Interviewer: What is the target, and where does the antibody sit?

Designer: It is SsaU, a secretion system apparatus protein from Salmonella enterica, possibly just one domain of it. The antibody's variable domains meet a mostly helical surface. Every structure and binding effect here is a computed prediction, not a measurement.

Interviewer: The target sequence is: MKTRRREMQSEIQSGSLAQSVKQSVAVVRNPTHIAVCLGYHPTDMPIPRVLEKGSDAQANYIVNIAERNCIPVVENVDLARSLFFEVERGR

The starting heavy and light chains, each numbered sequentially, are: VH: QVQLEQSGAEVKKPGSSVKVSCKASGPNFDKFGISWVRQAPGQGLEWMGRIKLSDGTTNYAQKFQGRVTFTADKSTATSYMELRSLKSEDTAVYYCARSMSTVSAGDIGVWGLGTTVTVSS VL: DIVMTQSPLSLPVIPGEPASISCRSSQSLLYDGGPPFLDWYLQKPGQSPQLLIYLVSFRESGVPDRFSGSGSGTDFTLTISRVEAEDVGVYYCLQGNLNPPATFGGGTKLEIK

Predicted starting complex, target first:
């Protein structure tokens, strides 16, 4: 938990998290708690993957970047929880 | 490009109410929040609150809680700010402005030209 | 409510020189795991405010790269690397949380010496 938080802070400072969000086809969220970035491309990424995920302040950052870049943000509490807790980043 | 058109200037008496309109044009106008910010003559900016257009959720600054109401009409892309029980201290320019995100009161990327409200006896 | 205190109140500068504007919050802004909702706005004389910086350090589209934002916790800074005449106006920081409600700083007037 502490190590992942430091990794995310570094990714925010370097801009890599914002780029991952920009490459998402959708963000699935549980309002104010969870946000999960999904990647998919019929040729390059034919199976949907979790590109990034975050909770609390990280989730709000992900959603802000997504909304600024016109990436769909979908509220689905059960799906957001399933993806966040049961699917590893990169999968 | 999103643009915000505000209703014209108003002169009001103390104790009355004012309702300022803000019409949005452009793409995705209903995905984000409309913030209301005022500026008294010679003073700084004061955040009043915001309304999320997708579901009508409102957040009010504590100073205005109970005195202000935000509403929206999605069919006309228009939001409204009604301020009641006006006092001379409410004399200000009232801006509507669009937040570029629903999770924040900030990131206010598009601003109206302002509506001057003058409250005098 | 979170009080945002800007300094200086007035900032006379010589064109071509750097300028810095400080914004301090009365309590730590939430930054654990992400940048806080901290923005900078410029209000040029006779105009509506315009966004310069959002999320502490992200530059709004069309804003020159001589503007940069930094900071964390309670202390935030807007830096202009080389002030130009069109930069004149009043600068405001905003902490953009919904709860506690968003609050603006008091403003910093940038003037040409």
């Amino acid at each position: 938990m502490k190590t992942r938080r430091r990794e995310m802070q570094s990714e925010i400072q370097s801009g890599s998290l914002a780029q991952s969000v920009k490459q998402s086809v959708a963000v699935v969220r549980n309002p104010t708690h969870i946000a999960v970035c999904l990647g998919y491309h019929p040729t390059d990424m034919p199976i949907p993957r979790v590109l990034e995920k975050g909770s609390d302040a990280q989730a709000n950052y992900i959603v802000n970047i997504a909304e600024r870049n016109c990436i769909p943000v979908v509220e689905n509490v059960d799906l957001a929880r399933s993806l966040f807790f049961e699917v590893e980043r990169g999968r | 490009q999103v643009q915000l058109e505000q209703s014209g200037a108003e002169v009001k008496k103390p104790g009355s109410s004012v309702k300022v309109s803000c019409k949005a044009s452009g793409p995705n106008f209903d995905k984000f929040g409309i913030s209301w910010v005022r500026q008294a003559p010679g003073q700084g900016l004061e955040w009043m609150g915001r309304i999320k257009l997708s579901d009508g959720t409102t957040n009010y600054a504590q100073k205005f809680q109970g005195r202000v109401t935000f509403t929206a009409d999605k069919s006309t892309a228009t939001s409204y700010m009604e301020l009641r029980s006006l006092k001379s201290e409410d004399t200000a320019v009232y801006y509507c402005a669009r937040s570029m995100s629903t999770v924040s009161a900030g990131d206010i990327g598009v601003w109206g030209l302002g509506t001057t409200v003058t409250v005098s006896s | 409510d979170i009080v945002m205190t800007q300094s200086p109140l007035s900032l006379p500068v010589i064109p071509g020189e750097p300028a810095s504007i400080s914004c301090r919050s009365s309590q730590s802004l939430l930054y654990d795991g992400g940048p806080p909702f901290l923005d900078w706005y410029l209000q040029k004389p006779g105009q509506s405010p315009q966004l310069l910086i959002y999320l502490v350090s992200f530059r709004e589209s069309g804003v020159p790269d001589r503007f940069s934002g930094s900071g964390s916790g309670t202390d935030f800074t807007l830096t202009i690397s080389r002030v130009e005449a069109e930069d004149v106006g009043v600068y405001y920081c905003l902490q953009g949380n919904l709860n506690p409600p968003a609050t603006f700083g008091g403003g910093t007037k940038l003037e040409i010496k």

What does heavy Val103Ile do?

Designer: Val103, in CDR-H3, rests against the target's Asn60, Val63 and Asn64. The change is predicted to be deleterious. No reliable pose emerges, so the contacts cannot explain why.

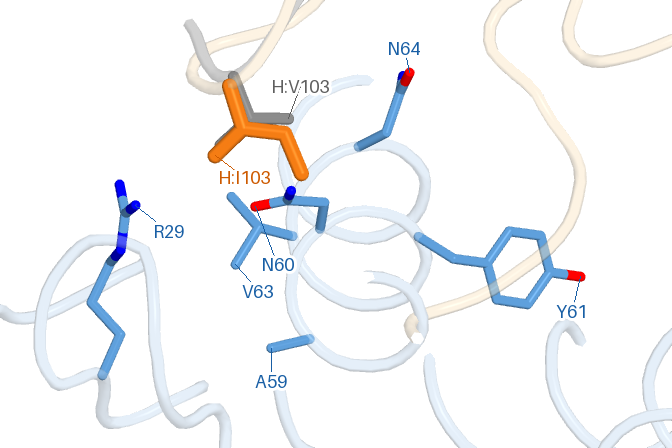
Heavy Val103Ile overlaid on the earlier pose near target Asn60, Val63 and Asn64, with the old side chain gray, the new orange and the target blue. Throughout, dashed lines are the polar contacts of just the one model drawn; the discussion ignores those that don't recur across predictions.

Interviewer: What about heavy Thr102Leu and Ser104Val with light Gly34Ala and Tyr54Phe?

Designer: Thr102 hydrogen-bonds to target Glu67, and Tyr54 lies against Arg68. Ser104 grazes Asn64, and Gly34 grazes Ile12 and Gln58. The calculation disfavors the set, and the pose is uncertain. Leucine lacks threonine's hydroxyl, which may matter, but no change is isolated.

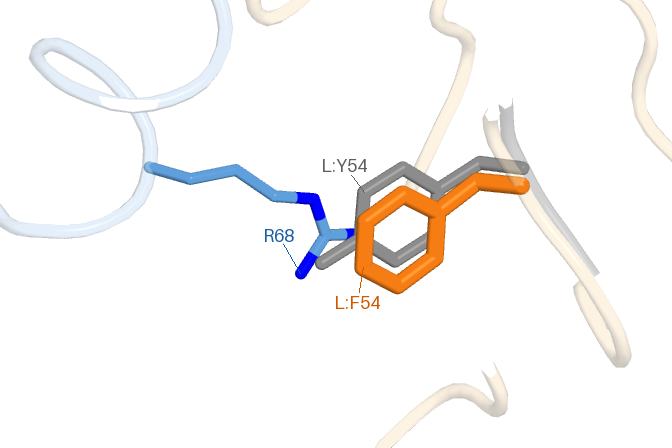
Light Tyr54Phe overlaid on the earlier pose beside target Arg68.

Interviewer: And heavy Ser101Thr with light Tyr31Leu?

Designer: Ser101 touches target Asn64 and hydrogen-bonds to Glu67; Tyr31 has no steady contact. The pair is predicted to be beneficial and enters the working design. Thr101 keeps serine's contacts, Leu31 brushes Ala57, and heavy Thr102 gains a hydrogen bond to Arg29. Threonine's branch may steady the loop, though either change could be responsible.

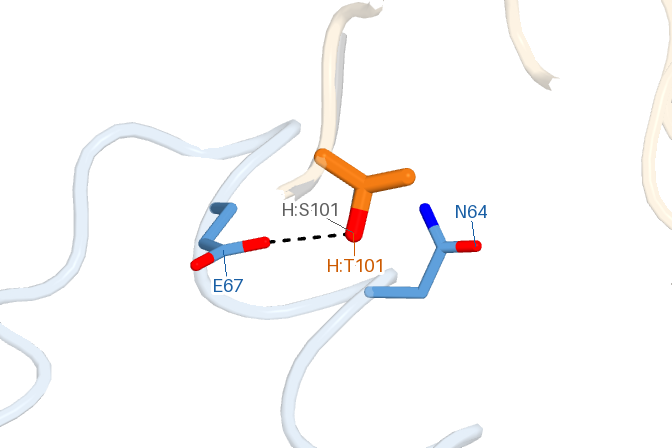
Heavy Ser101Thr with target Asn64 and Glu67.

Interviewer: How does light Glu60Trp fare?

Designer: Glu60, in CDR-L2, forms a salt bridge with target Arg68. Replacing it is strongly disfavored by the calculation. There is no dependable pose, but trading an acid for a bulky neutral ring probably costs a useful charge pairing.

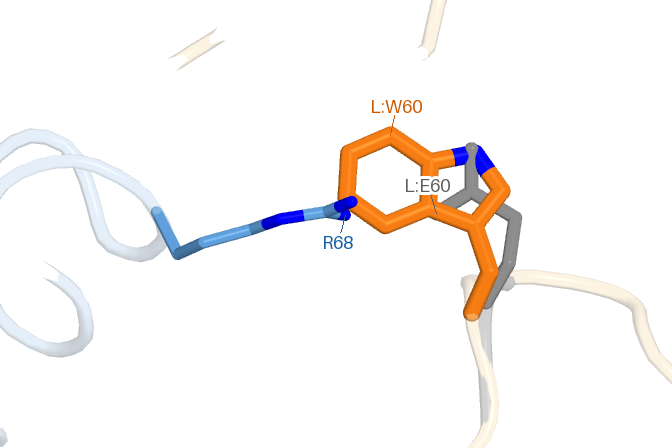
Light Glu60Trp overlaid on the earlier pose beside target Arg68.

Interviewer: Suppose heavy Val103Tyr comes with light Phe58Glu?

Designer: Val103 covers target Asn60, Val63 and Asn64, while Phe58 leans on Tyr61 and Ile65. Together they are predicted to be highly deleterious, with no trustworthy pose. Tyrosine may be too large, or glutamate ill suited to hydrophobic neighbors.

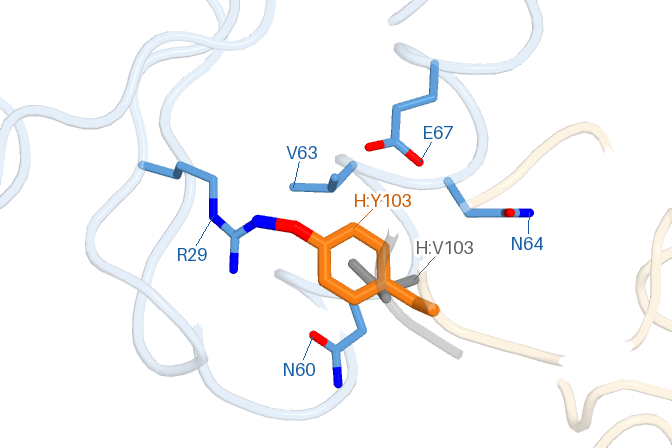
Heavy Val103Tyr near target Asn60, Val63 and Asn64.

Interviewer: And heavy Val103Pro alone?

Designer: This replaces the same valine against Asn60, Val63 and Asn64, and the calculation heavily disfavors it. The pose is unresolved. Proline restricts the backbone and lacks an amide hydrogen, so it may distort CDR-H3.

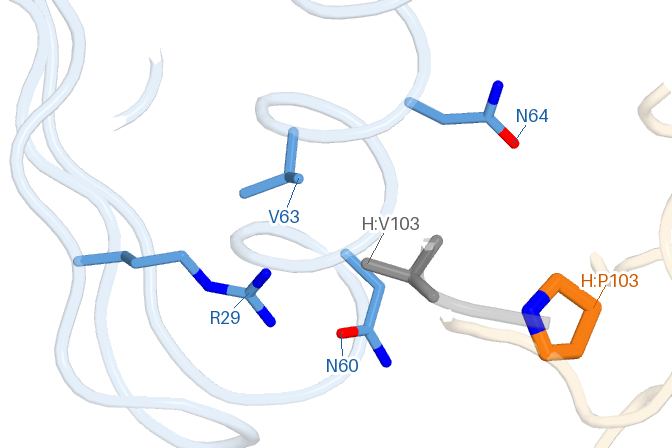
Heavy Val103Pro overlaid on the earlier pose near target Asn60, Val63 and Asn64.

Interviewer: What happens with light Tyr54Phe by itself?

Designer: This framework tyrosine lies against target Arg68. The change is favored by the calculation and joins the working design. Phenylalanine keeps that contact, and light Leu31 settles onto Ala57. The ring appears sufficient without its hydroxyl, and this change probably did not sink the earlier set.

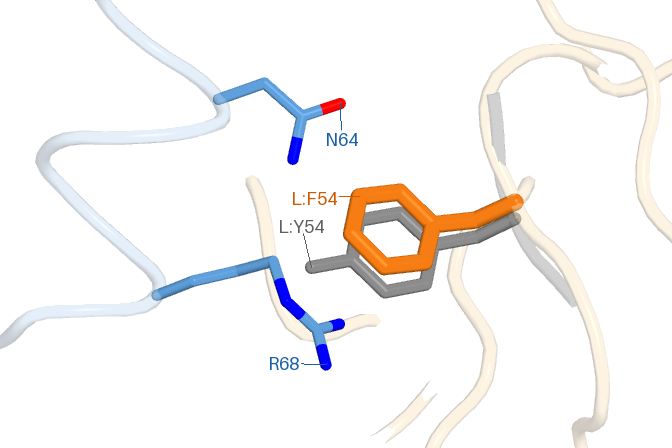
Light Tyr54Phe with target Asn64 and Arg68.

Interviewer: Take heavy Lys31Pro, Val103Thr and Asp107Gly with light Leu31His.

Designer: Lys31 skims target Val73, Val103 touches Val63 and Asn64, and Leu31 touches Ala57. Asp107 hydrogen-bonds to Asn64 and forms a salt bridge with Arg68. The step is predicted to be severely deleterious and yields no credible pose. Losing the aspartate is a plausible cause, though not separable from the rest.

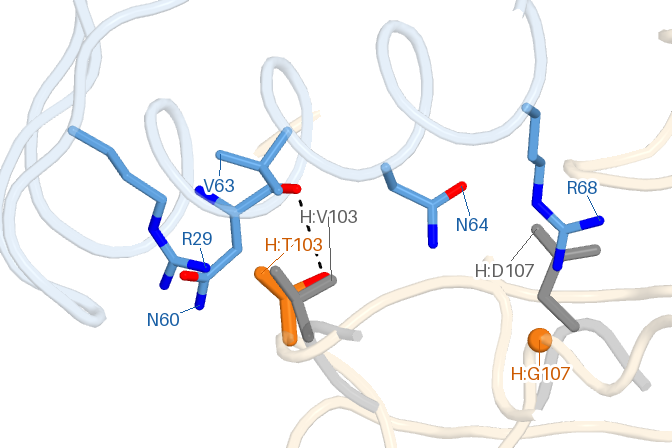
Heavy Val103Thr and Asp107Gly near target Val63, Asn64 and Arg68.

Interviewer: What of heavy Ser54Asp, Met100Gln and Val103Ile with light Phe58Asn?

Designer: Ser54 has no stable contact. Met100 rests on target Arg68, Val103 on Val63 and Asn64, and Phe58 now on Ile12 and Tyr61. The calculation favors the combination, and all of it is carried forward.

Gln100 stays against Arg68 and adds a backbone-to-backbone hydrogen bond with it. Asn58 hydrogen-bonds to Tyr61, Ile103 touches Asn60 and Val63, and Asp54 remains uninvolved. Light Phe54 reaches Ile65, while heavy Thr102 loses its bond to Arg29. The new hydrogen bonds may help. Isoleucine was disfavored alone in the starting design, so either context matters or the other changes outweigh it.

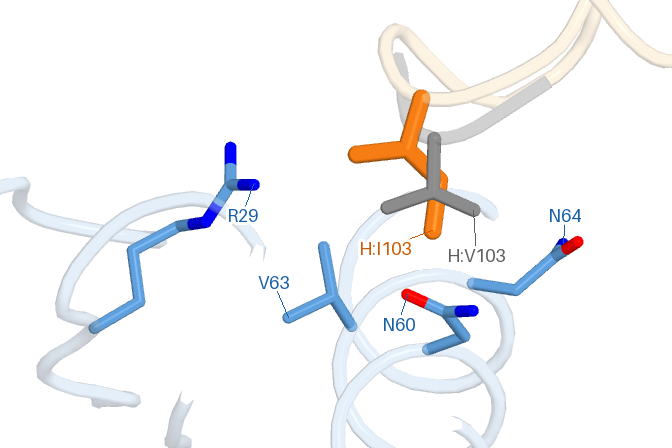
Heavy Val103Ile with target Asn60, Val63 and Asn64.

Interviewer: How about heavy Asp107Asn with light Gly33His?

Designer: Asp107 binds target Asn64 and Arg68, and Gly33's backbone hydrogen-bonds to Gln58. The prediction is strongly deleterious, without a reliable pose. Asparagine cannot form the salt bridge, and histidine may crowd CDR-L1; either could account for it.

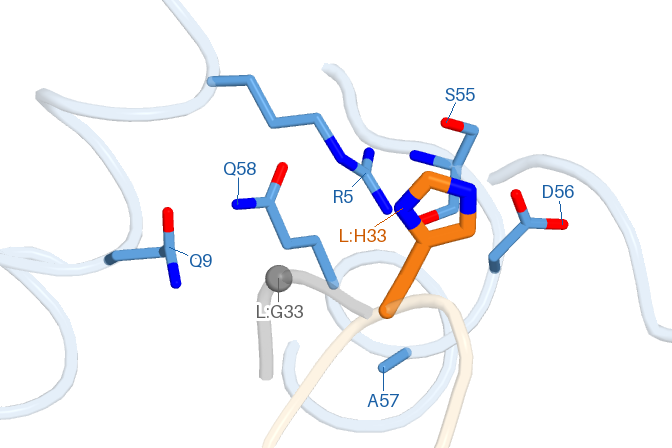
Light Gly33His overlaid on the earlier pose near target Arg5, Ala57 and Gln58.

Interviewer: And heavy Gln100Trp with Ile103Ser?

Designer: Gln100 holds target Arg68, and Ile103 covers Asn60 and Val63. This pair is sharply disfavored by the calculation, and its placement is uncertain. Serine would give up hydrophobic surface, while tryptophan may not fit.

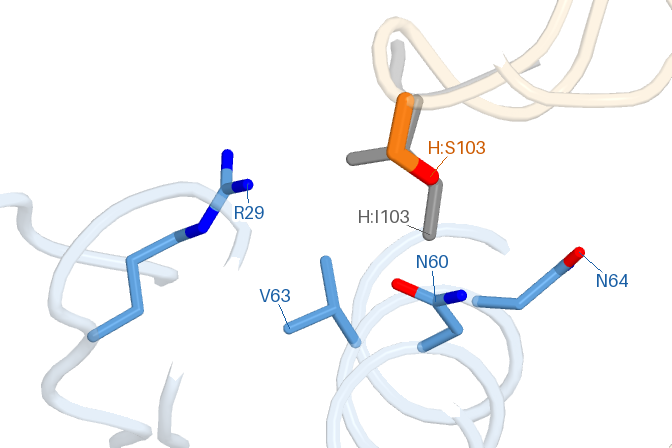
Heavy Ile103Ser overlaid on the earlier pose near target Asn60 and Val63.

Interviewer: What does light Phe54Val do?

Designer: Phe54 spans target Ile65 and Arg68. Valine is predicted to be very deleterious. It still touches Arg68 but misses Ile65, and light Asn58 loses its bond to Tyr61, although heavy Ile103 gains Asn64. A short side chain probably cannot fill the ring's space.

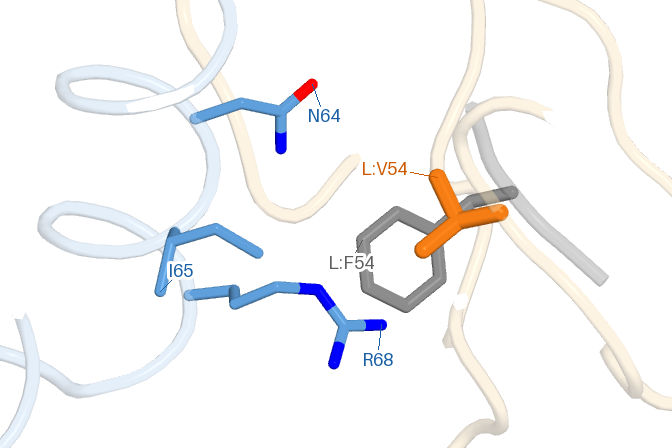
Light Phe54Val with target Asn64, Ile65 and Arg68.

Interviewer: Consider heavy Thr102Lys with light Phe37Tyr.

Designer: Thr102 grips target Glu67 through both backbone and side chain, and Phe37 rests on Asn60. The calculation strongly disfavors this step. Lys102 keeps only the backbone bond, forming no salt bridge, while Tyr37 hydrogen-bonds to Asn60. Threonine's close fit may be worth more than an opposite charge, but the tyrosine could also contribute.

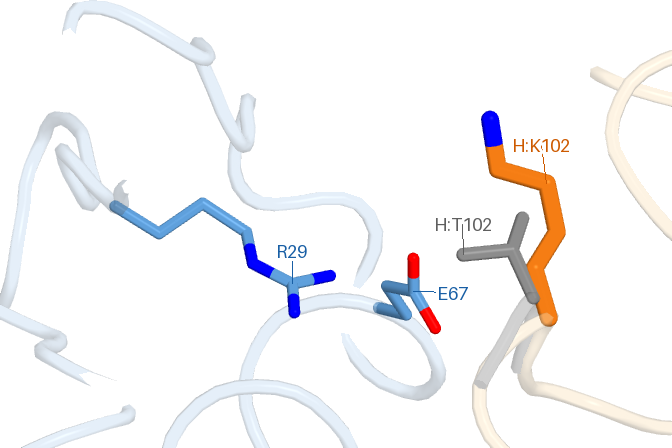
Heavy Thr102Lys with target Arg29 and Glu67.

Interviewer: And light Gly33Asp?

Designer: Gly33 contributes a backbone hydrogen bond to target Gln58. The change is predicted to be deleterious. Aspartate keeps that bond and adds a salt bridge to Arg5 and a hydrogen bond to Ala57's backbone. However, it sits near the like-charged target Asp56, and light Asp32 loses its backbone bond to Arg5. Repulsion or lost glycine flexibility may outweigh the gains.

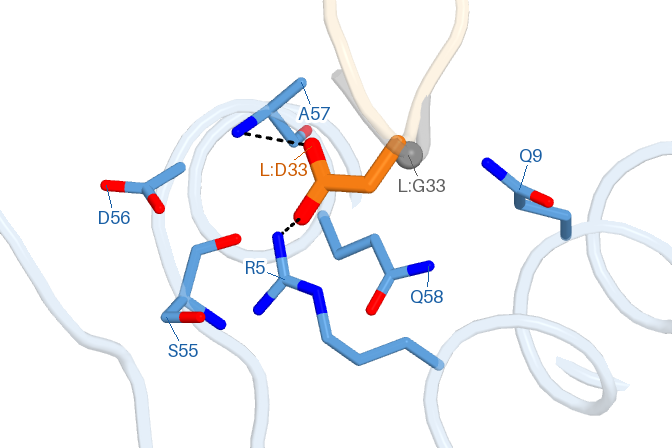
Light Gly33Asp with target Arg5, Asp56, Ala57 and Gln58.

Interviewer: What about light Gly33Thr with Pro35Ala?

Designer: Gly33 bonds to target Gln58, and Pro35 nestles against Ile12 and Tyr61. The pair is heavily disfavored by the calculation. Thr33 only grazes Arg5, and Ala35 has no steady contact. Light Leu31 leaves Ala57, and Asp32 loses its backbone bond to Arg5. The glycine and proline may together set this loop's shape.

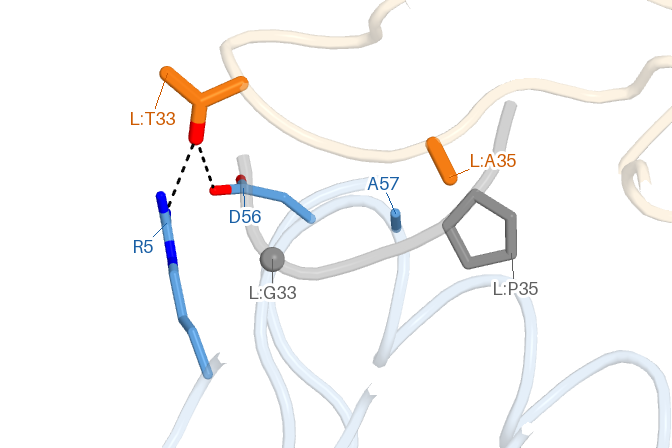
Light Gly33Thr and Pro35Ala near target Arg5, Asp56 and Ala57, with the old binder overlaid on the new pose.

Interviewer: Suppose heavy Gln100Leu and Ile103Val come with light Gly33Arg and Phe37Tyr?

Designer: The old residues touch target Arg68, Asn60 with Val63, Gln58, and Asn60, respectively. The set is predicted to be highly deleterious, and no convincing pose results. Valine served in earlier working designs, so suspicion falls more on the others, perhaps an arginine close to target Arg5.

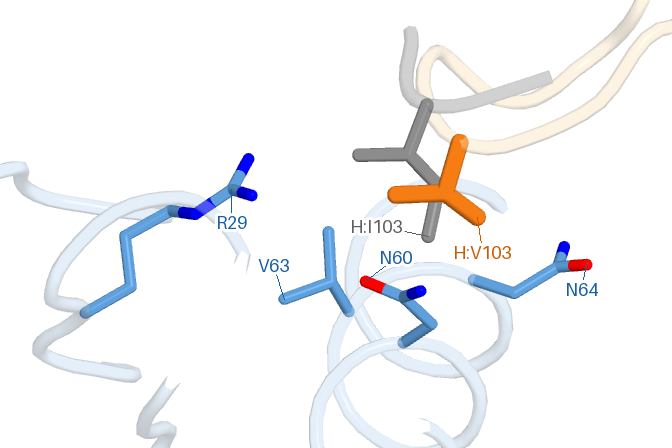
Heavy Ile103Val near target Asn60, Val63 and Asn64.

Interviewer: How do heavy Phe32Leu and Ile103Leu fare?

Designer: Phe32, in CDR-H1, lies on target Glu67, and Ile103 on Asn60 and Val63. The pair is predicted to be neutral, so the working design stays. Leu103 keeps isoleucine's contacts, while Leu32 has no steady partner. The ring may be dispensable, unless the two effects cancel.

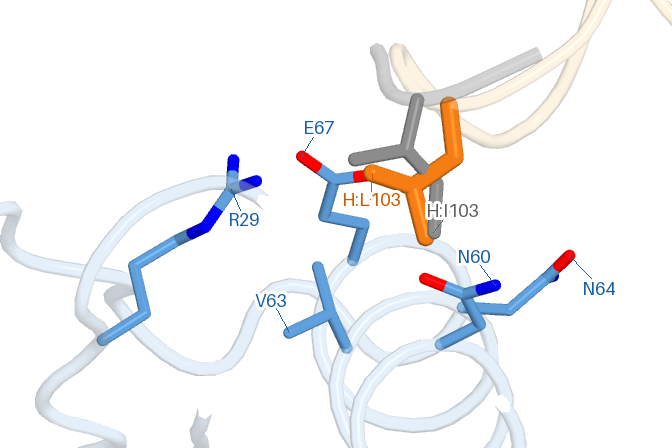
Heavy Ile103Leu with target Asn60, Val63 and Asn64.

Interviewer: And heavy Gln100Glu with Thr101Asn?

Designer: Gln100 holds target Arg68; Thr101 touches Asn64 and hydrogen-bonds to Glu67. The calculation strongly disfavors the pair. Glu100 keeps glutamine's contacts without gaining a salt bridge, and Asn101 hydrogen-bonds to Asn64 instead of Glu67. Losing that bond, or adding an unpaired acid near Glu67, may be the cost.

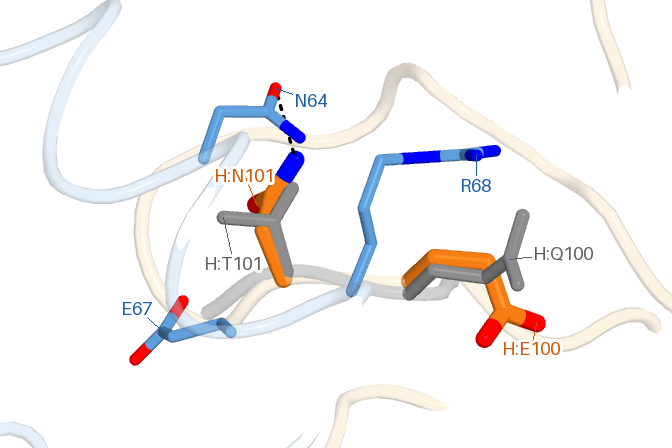
Heavy Gln100Glu and Thr101Asn with target Asn64, Glu67 and Arg68.

Interviewer: Which design comes out best overall?

Designer: The one carrying heavy Ser54Asp, Met100Gln, Ser101Thr and Val103Ile with light Tyr31Leu, Tyr54Phe and Phe58Asn. The calculation favors it greatly over the start, and its modelled interface is confident.

Its sequences are: VH: QVQLEQSGAEVKKPGSSVKVSCKASGPNFDKFGISWVRQAPGQGLEWMGRIKLDDGTTNYAQKFQGRVTFTADKSTATSYMELRSLKSEDTAVYYCARSQTTISAGDIGVWGLGTTVTVSS VL: DIVMTQSPLSLPVIPGEPASISCRSSQSLLLDGGPPFLDWYLQKPGQSPQLLIFLVSNRESGVPDRFSGSGSGTDFTLTISRVEAEDVGVYYCLQGNLNPPATFGGGTKLEIK

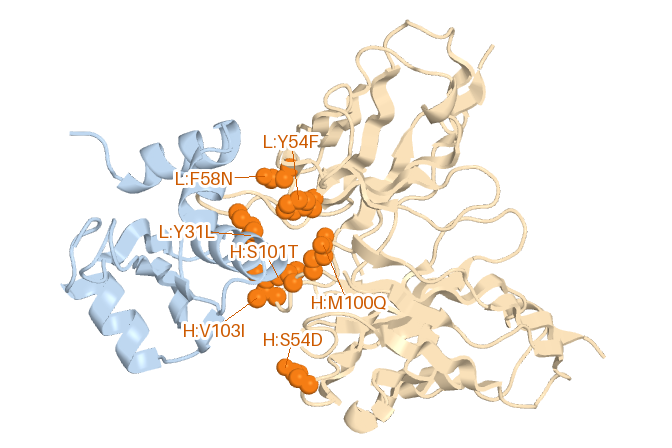
The final complex, with the target pale blue, the binder pale orange and side chains that differ from the start as orange spheres.

Interviewer: So what does this target want from a binder?

Designer: The predictions favor a close fit along its helix from Ala57 to Arg68. Target Arg68 pairs with acids at heavy 107 and light 60, with an aromatic ring at light 54, preferably phenylalanine, alongside. Glu67 suits small hydroxyl side chains at heavy 101 and 102. Asn60 and Val63 take a medium aliphatic residue at heavy 103. In the light chain, the favored design keeps Asp32 for Arg5, Gly33 for Gln58, and Pro35 and Asn58 for Tyr61.

The predictions argue against removing those acids, shrinking the ring, putting proline or, less certainly, bulky or polar residues at heavy 103, and giving light 33 a side chain. A new charge is not favored merely because an opposite one lies nearby.